The starting design is an antibody Fv modelled against a MoaD/ThiS family protein from Clostridia. All structures and binding effects described here are computed predictions, not measurements.

Target: MITVKLHTALKRYYPHGDGSLQIQYKEGLTVKKILEQLNLNNGAVGLVLINGKIASGEIQLMRGDCVELFPIFGGG

Starting design: VH: QITLKESGPTLVKPTQTLTLTCTVSGFSDTIHMDHWIRQPPGKALEWLGVILYQDRKAYNAAFMSRLTITKDNSKNQVVLTMNNMDPVDTATYYCARNTFYHAGLDYWGQGTLVTVSS VL: DIQMTQSPSSLSASVGDRVTITCKASQDIDDFLAWYQQKPGKAPKLLIYDAESRETGVPDRFSGSGYGTDFTFTISSLQPEDIATYFCQQDDRGILTFGQGTKLEIK

Folding the sequences together gives this model.
């Protein structure tokens, strides 16, 4: 499983719960593919963290990774 | 803990360019954004702009024609440049910082008063 | 631009009083609103972020509430050291707007 956390204004896209989602891990999974699956590939996401570190959308994920998604300037 | 400090000239003549530097001291591993904000004497705060990276910044539309914000990570500095200063631009100028996790400005510099007069 | 309308502009109250200040946004800003205290000659100090969350080290007599367009800041029992100007700030995708402030005095 991959944990995906939507922060600040991104939480309105998935408003139930605390903005946290569980995505099934698959070999070859990337943040770009997660954004496509969540319909967030429209420019709303401006910063991505993987396990607390800035990451590109092309990095392959590992089982148990935590992905945090932020709007372009964070905040509101 | 981090601290912010504004530095630069305190007196500028009309039409001149103002350059202010915000120096950040201390350590934080939190991802953050830096803002420039000013306060004319006795008036409300005015937001000027924000920078995350050199290619990710935004300006108040009222000032964007004469305003540039740059960031030098090697020196831990954020620089405001404002062209064609006018007496109405007399204000205390602040740099401030917030985290990506909420909208509040957690850290503020002490401010520097810039007077624009002949 | 989003406009923030703050009221009252000034307020006089006694020590121990409950003080209420309001901000109204010109459009829906969810809970992306902060409250600040500013004393003369000093930089603003963050008290409340995200409408209701108290910043670390801020006494619990300070609180905020609201969602959407109408927001309230409350001091439950006014103390002498609370003399200051208080103002709100909204954040719309990194673009900030500040209320004009409420000058709080103690009688």
């Amino acid at each position: 499983m991959i944990t995906v956390k939507l922060h600040t204004a991104l939480k309105r896209y998935y408003p139930h719960g605390d903005g946290s989602l569980q995505i099934q891990y698959k070999e070859g999974l990337t943040v770009k593919k997660i954004l496509e699956q969540l319909n967030l590939n429209n420019g709303a996401v401006g910063l991505v963290l993987i396990n607390g570190k800035i990451a590109s959308g092309e990095i392959q994920l590992m089982r148990g990774d935590c992905v945090e998604l932020f709007p372009i300037f964070g905040g509101g | 803990q981090i601290t912010l400090k504004e530095s630069g000239p305190t007196l500028v003549k009309p039409t001149q360019t103002l350059t202010l530097t915000c120096t950040v001291s201390g350590f934080s591993d939190t991802i953050h954004m830096d803002h420039w904000i000013r306060q004319p004497p006795g008036k409300a705060l005015e937001w000027l702009g924000v920078i995350l990276y050199q290619d990710r910044k935004a300006y108040n539309a009222a000032f964007m024609s004469r305003l540039t914000i740059t960031k030098d990570n090697s020196k831990n500095q954020v620089v405001l440049t404002m062209n064609n200063m006018d007496p109405v631009d007399t204000a205390t100028y602040y740099c401030a910082r917030n985290t990506f996790y909420h909208a509040g400005l957690d850290y503020w510099g002490q401010g520097t008063l810039v007077t624009v007069s002949s | 631009d989003i406009q923030m309308t703050q009221s009252p502009s000034s307020l006089s109250a006694s020590v121990g009083d409950r003080v209420t200040i309001t901000c109204k946004a010109s459009q829906d800003i969810d809970d992306f609103l902060a409250w600040y205290q500013q004393k003369p000659g000093k930089a603003p100090k963050l008290l409340i972020y995200d409408a209701e969350s108290r910043e670390t080290g801020v006494p619990d007599r300070f609180s905020g509430s609201g969602y959407g367009t109408d927001f309230t800041f409350t001091i439950s029992s006014l103390q002498p050291e609370d003399i200051a100007t208080y103002f709100c700030q909204q954040d719309d995708r990194g673009i900030l707007t500040f209320g004009q402030g409420t000058k709080l005095e103690i009688k």

Numbering runs sequentially along each chain rather than by an antibody scheme. Binder residues are marked heavy or light; all others belong to the target.

The heavy chain covers a hydrophobic patch, with heavy Ile31 against Leu47, Leu49 and Ile54, and heavy Phe100 against Leu47, Phe70, Phe73 and Gly74. Heavy Tyr101 meets His7 and Phe70 and hydrogen-bonds to Glu68. Heavy Met33, Val50, Arg56 and Ala58 surround Phe73 in the target's C-terminal tail. Light Phe32 lies on Thr8, Ala9 and Gly76, light Asp91 and light Arg93 hydrogen-bond to the Gly76 backbone, and light Asp30 forms a salt bridge with Arg12.

## Trial 1

The expectation is that heavy L52N + heavy F100Y + light R93G strengthens binding. Heavy Asn52 and heavy Tyr100 both gain hydrogen bonds to the Ile72 backbone, while light Gly93 keeps its backbone bond to Gly76. Pairing polar groups with the tail's backbone may outweigh the hydrogen bonds lost at heavy positions 56, 100 and 101, although no single change can be credited. This design becomes the incumbent, the best so far and the base for further changes.

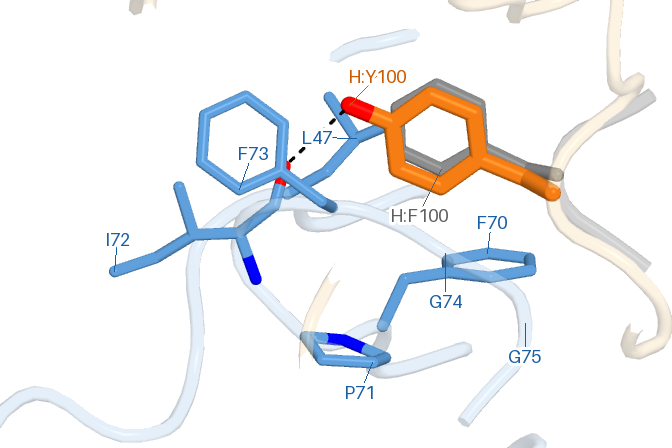
Heavy F100Y, with the old side chain gray, the new one orange, and target Leu47 and Phe70 through Gly75 blue. Here and below, any dashes link polar atoms that lie close in one sampled model; the discussion ignores those that don't recur across predictions.

## Trial 2

Relative to the incumbent, heavy R56E + heavy Y100F + heavy A103V weakens the predicted association. Heavy Glu56 keeps arginine's contacts and heavy Val103 settles against Gly75, but heavy Phe100 lacks the hydroxyl that bonded to Ile72. Losing the tyrosine is a plausible cause, though it is not tested alone. The incumbent stays.

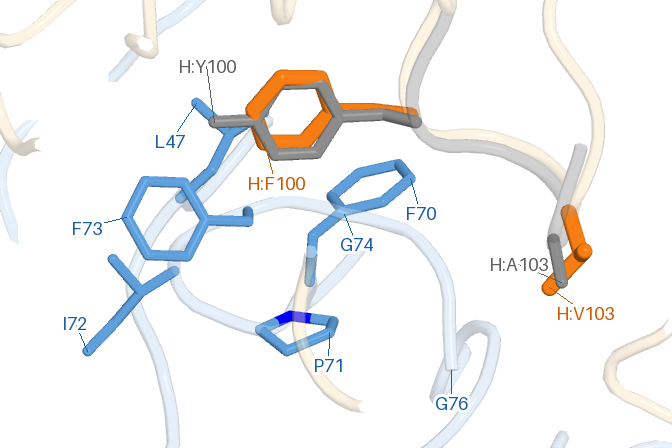
Heavy Y100F and heavy A103V beside target Leu47, Phe70, Ile72 and Phe73.

## Trial 3

In silico, heavy I31Y + heavy K57W + heavy Y101E should lower affinity. Heavy Tyr31 loses Ile54 and Phe70, heavy Glu101 gives up His7 and Phe70, and heavy Trp57 only grazes Phe73. Poorer coverage of the hydrophobic patch probably explains the decline, and the changes are dropped.

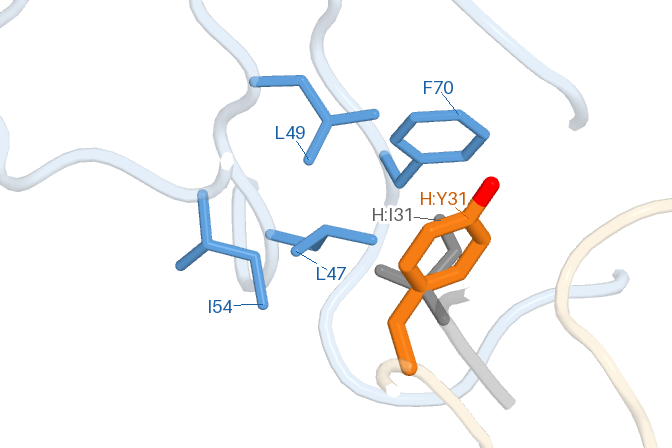
Heavy I31Y with target Leu47, Leu49, Ile54 and Phe70.

## Trial 4

It would seem that heavy I31M + heavy M33W + heavy Y100N leaves predicted affinity far lower. The variant cannot be placed reliably, so contacts offer no explanation. Chemically, asparagine is a poor substitute for a ring lying on Leu47 and Phe70, and tryptophan may crowd the tail. The incumbent stands.

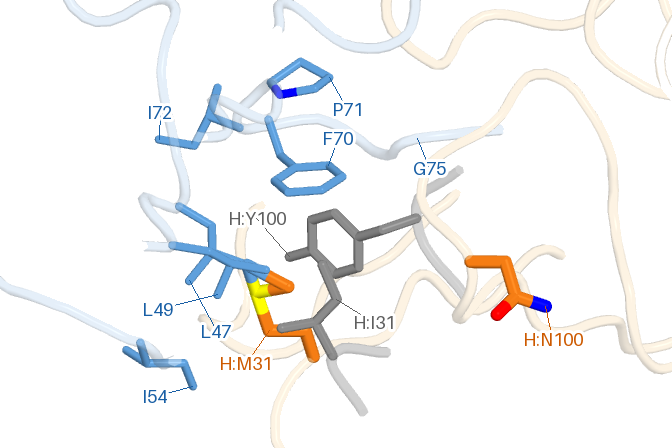
Heavy Y100N and heavy I31M with target Leu47, Leu49, Ile54 and Phe70.

## Trial 5

Heavy A58L is expected to strengthen binding. Both side chains touch Phe73, but the longer leucine presumably buries more of its ring. Because the change comes alone, the gain belongs to it, and heavy Leu58 joins the incumbent.

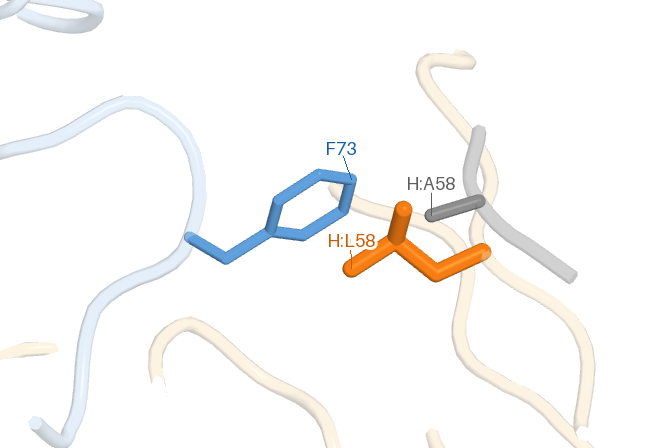
Heavy A58L beside target Phe73.

## Trial 6

Compared with the incumbent, heavy L58F + heavy Y100T + light F32D greatly weakens the modelled association. No trustworthy arrangement of the complex emerges. The variant removes one ring from Leu47 and Phe70 and another from Thr8, Ala9 and Gly76, which could loosen both chains at once. Nothing is carried forward.

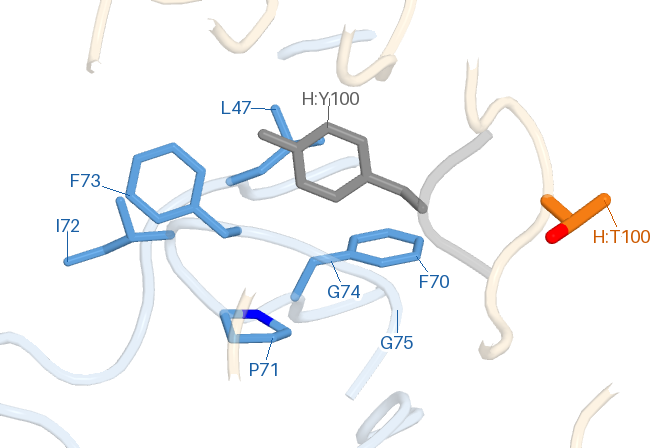
Heavy Y100T, laid onto the incumbent's pose, with target Leu47 and Phe70 through Gly75.

## Trial 7

By computation, heavy M33N should leave affinity about the same. Heavy Asn33 still touches Phe73 and hydrogen-bonds to the Gly74 backbone, but heavy Ile31 slips off Leu49 and Phe70. The polar gain and the packing loss may cancel. The incumbent keeps heavy Met33.

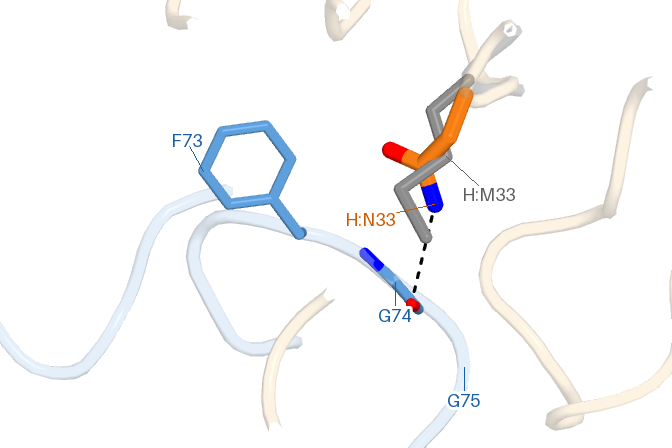
Heavy M33N with target Phe73, Gly74 and Gly75.

## Trial 8

It appears that heavy R56D + heavy L58A + light D30Y leaves predicted affinity lower. Heavy Asp56 still meets Ile72 and Phe73. The likelier costs are the return to alanine, which reverses trial 5, and light Tyr30, which rests against Arg12 but cannot pair with its charge. The incumbent is retained.

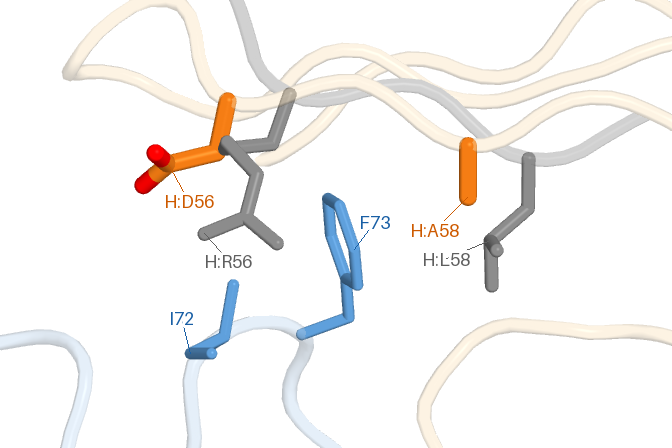
Heavy R56D and heavy L58A beside target Ile72 and Phe73.

## Trial 9

The prediction is that heavy L58W + heavy H102G + light D30E weakens binding sharply. Without a dependable model of the complex, the cause stays open. Tryptophan may be too large beside Phe73, and glycine may make the heavy CDR3 loop too flexible, even though heavy His102 only brushes Thr8 and Gly75. The changes are discarded.

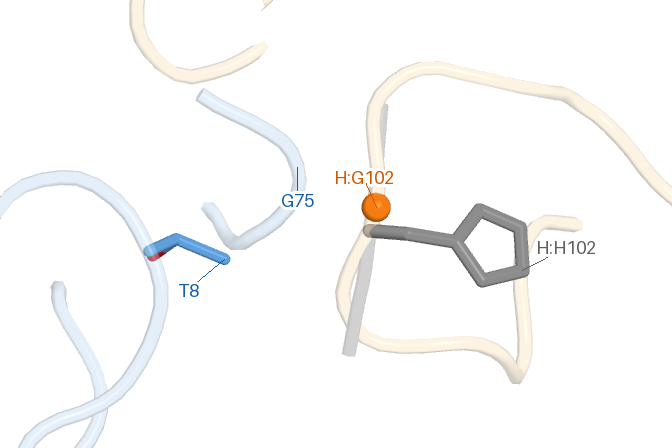
Heavy H102G, laid onto the incumbent's pose, with target Thr8 and Gly75.

## Trial 10

Relative to the incumbent, heavy R56Y + heavy L58A + heavy A103M scarcely alters the computed association. Heavy Tyr56 keeps Ile72 and Phe73, while heavy Met103 loses alanine's backbone bond to Gly75. Since leucine outperforms alanine at heavy position 58, something probably compensates, perhaps the new ring beside Phe73. The incumbent remains.

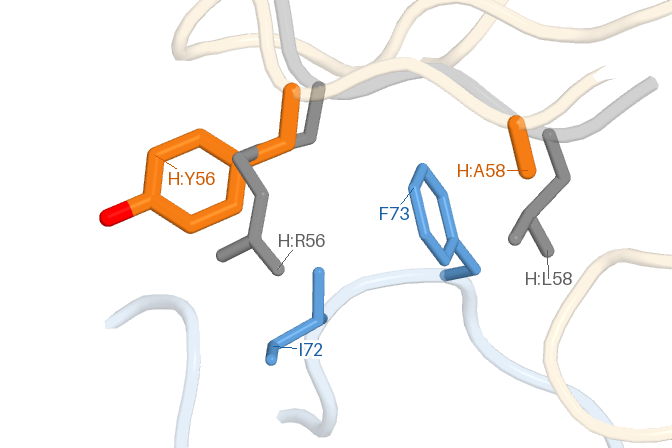
Heavy R56Y and heavy L58A beside target Ile72 and Phe73.

## Trial 11

In silico, heavy Y53L + heavy R56E + heavy A103V should raise affinity. Heavy Leu53 keeps Ile54 but releases Leu47, heavy Glu56 keeps only Phe73, and heavy Val103 loses the backbone bond to Gly75. Meanwhile, light Phe32 reaches Gly75 and the light Asp91 backbone bonds to Gly76. A better-seated tail tip may be responsible, but the contacts give no clear account.

All three changes enter the incumbent. Two also appeared in trial 2, which casts suspicion on heavy Y100F there, although the backgrounds differ. Heavy Tyr100 now loses its bond to Ile72, so that bond itself seems dispensable.

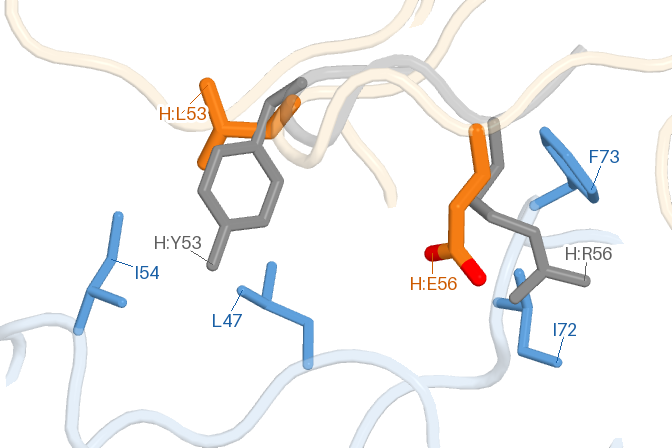
Heavy Y53L and heavy R56E with target Leu47, Ile54, Ile72 and Phe73.

## Trial 12

It would seem that heavy M33V + heavy L53F + light D91S leaves modelled affinity lower. Heavy Val33 keeps Phe73, heavy Phe53 adds Leu47, and heavy Tyr100 regains its bond to Ile72. However, light Ser91 holds Gly76 through its side chain instead of its backbone, and both it and light Phe32 lose Gly75. A looser hold on the tail tip may outweigh the gains. The incumbent stays.

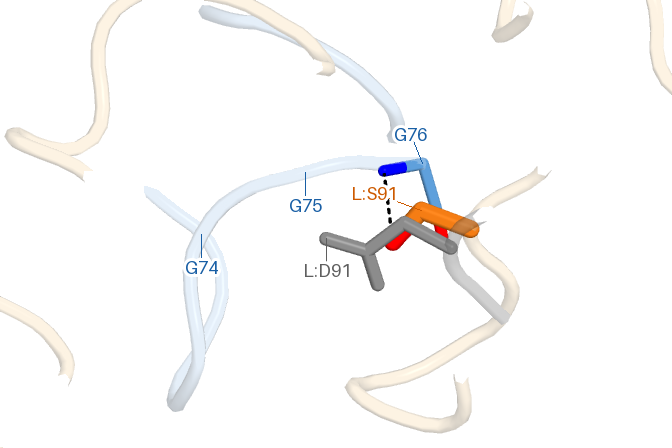
Light D91S with target Gly74, Gly75 and Gly76.

## Trial 13

Heavy I31F + heavy Y100V + light G93T is expected to weaken binding greatly. The placement is too uncertain for contacts to be read. As in trials 4 and 6, heavy position 100 loses its ring, which suggests that Leu47 and Phe70 need a broad, flat partner, though other changes accompany each case. None of the three changes is kept.

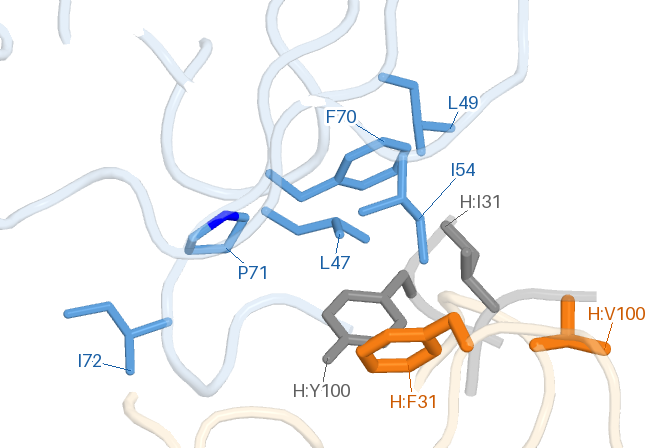
Heavy I31F and heavy Y100V with target Leu47, Leu49, Ile54 and Phe70.

## Trial 14

Against the incumbent, heavy M33Y greatly weakens the predicted association. Where methionine touches only Phe73, tyrosine also reaches Leu47, Ile72 and Gly74 and hydrogen-bonds to the Pro71 backbone. Yet heavy Tyr100 loses Leu47 and Phe70, and light Phe32 loses Thr8. The new ring apparently displaces a more valuable one: a residue can gain contacts while the interface suffers. Heavy Met33 is retained.

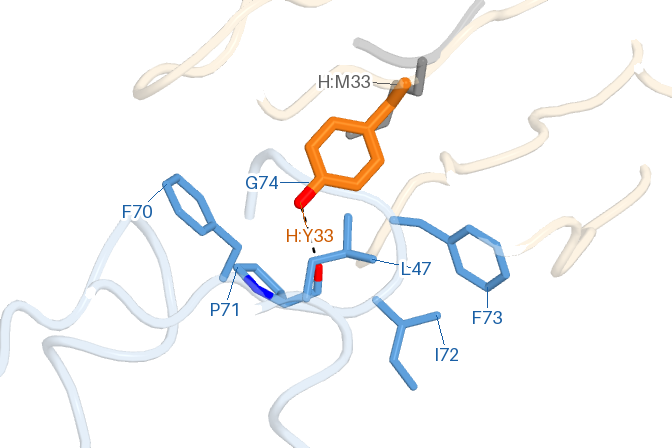
Heavy M33Y with target Leu47 and Phe70 through Gly74.

## Trial 15

By computation, heavy E56K + light D92N + light G94Y should lower affinity. Heavy Lys56 still touches Phe73, light Asn92 hydrogen-bonds to Arg12, and light Tyr94 meets Pro71, Phe73 and Gly76. As in trial 12, though, light positions 32 and 91 lose Gly75. The added bulk may shift the tail, and the more positive charge may also matter. The incumbent holds.

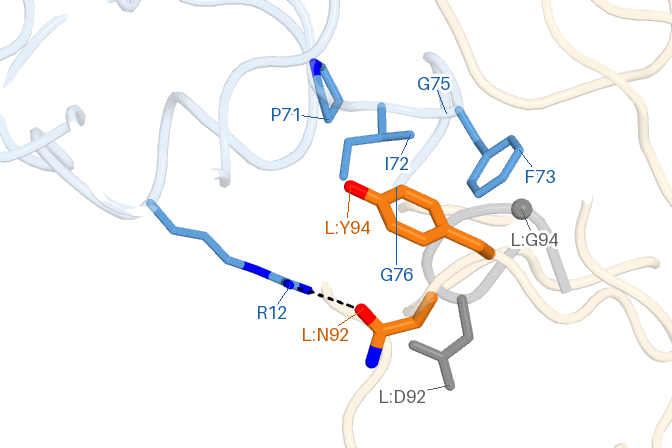
Light G94Y and light D92N with target Arg12, Pro71, Phe73, Gly75 and Gly76.

## The resulting design

The best design is that of trial 11, predicted to bind far better than the start. It carries heavy L52N + Y53L + R56E + A58L + F100Y + A103V and light R93G, and its interface is modelled with confidence.

Final design: VH: QITLKESGPTLVKPTQTLTLTCTVSGFSDTIHMDHWIRQPPGKALEWLGVINLQDEKLYNAAFMSRLTITKDNSKNQVVLTMNNMDPVDTATYYCARNTYYHVGLDYWGQGTLVTVSS VL: DIQMTQSPSSLSASVGDRVTITCKASQDIDDFLAWYQQKPGKAPKLLIYDAESRETGVPDRFSGSGYGTDFTFTISSLQPEDIATYFCQQDDGGILTFGQGTKLEIK

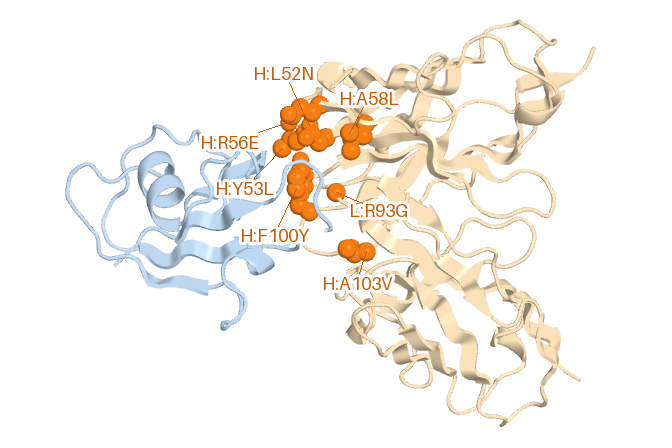
The whole final complex, with the target pale blue, the binder pale orange, and side chains that differ from the start as orange spheres.

## What the target wants

On the hydrophobic patch, the predictions favor an aromatic ring at heavy position 100, preferably tyrosine, over Leu47 and Phe70, flanked by heavy Ile31 and heavy Tyr101. Around Phe73 they favor moderate nonpolar side chains: heavy Met33, heavy Val50 and heavy Leu58, the last being the only gain shown in isolation. Asparagine is tolerated at heavy position 33, and heavy Asn52 supplies a polar partner for the Ile72 backbone. Heavy position 56 shows no clear charge preference. In the light chain, the favored arrangement has light Phe32 and light Asp91 holding Gly75 and Gly76, with light Asp30 opposite Arg12.

The predictions argue against a large ring at heavy position 33. Less certainly, because the changes came in groups, they also argue against aromatics at heavy positions 31 and 58, nonaromatic residues at heavy positions 100 and 101, and new contacts that come at the expense of the light chain's hold on the tail tip.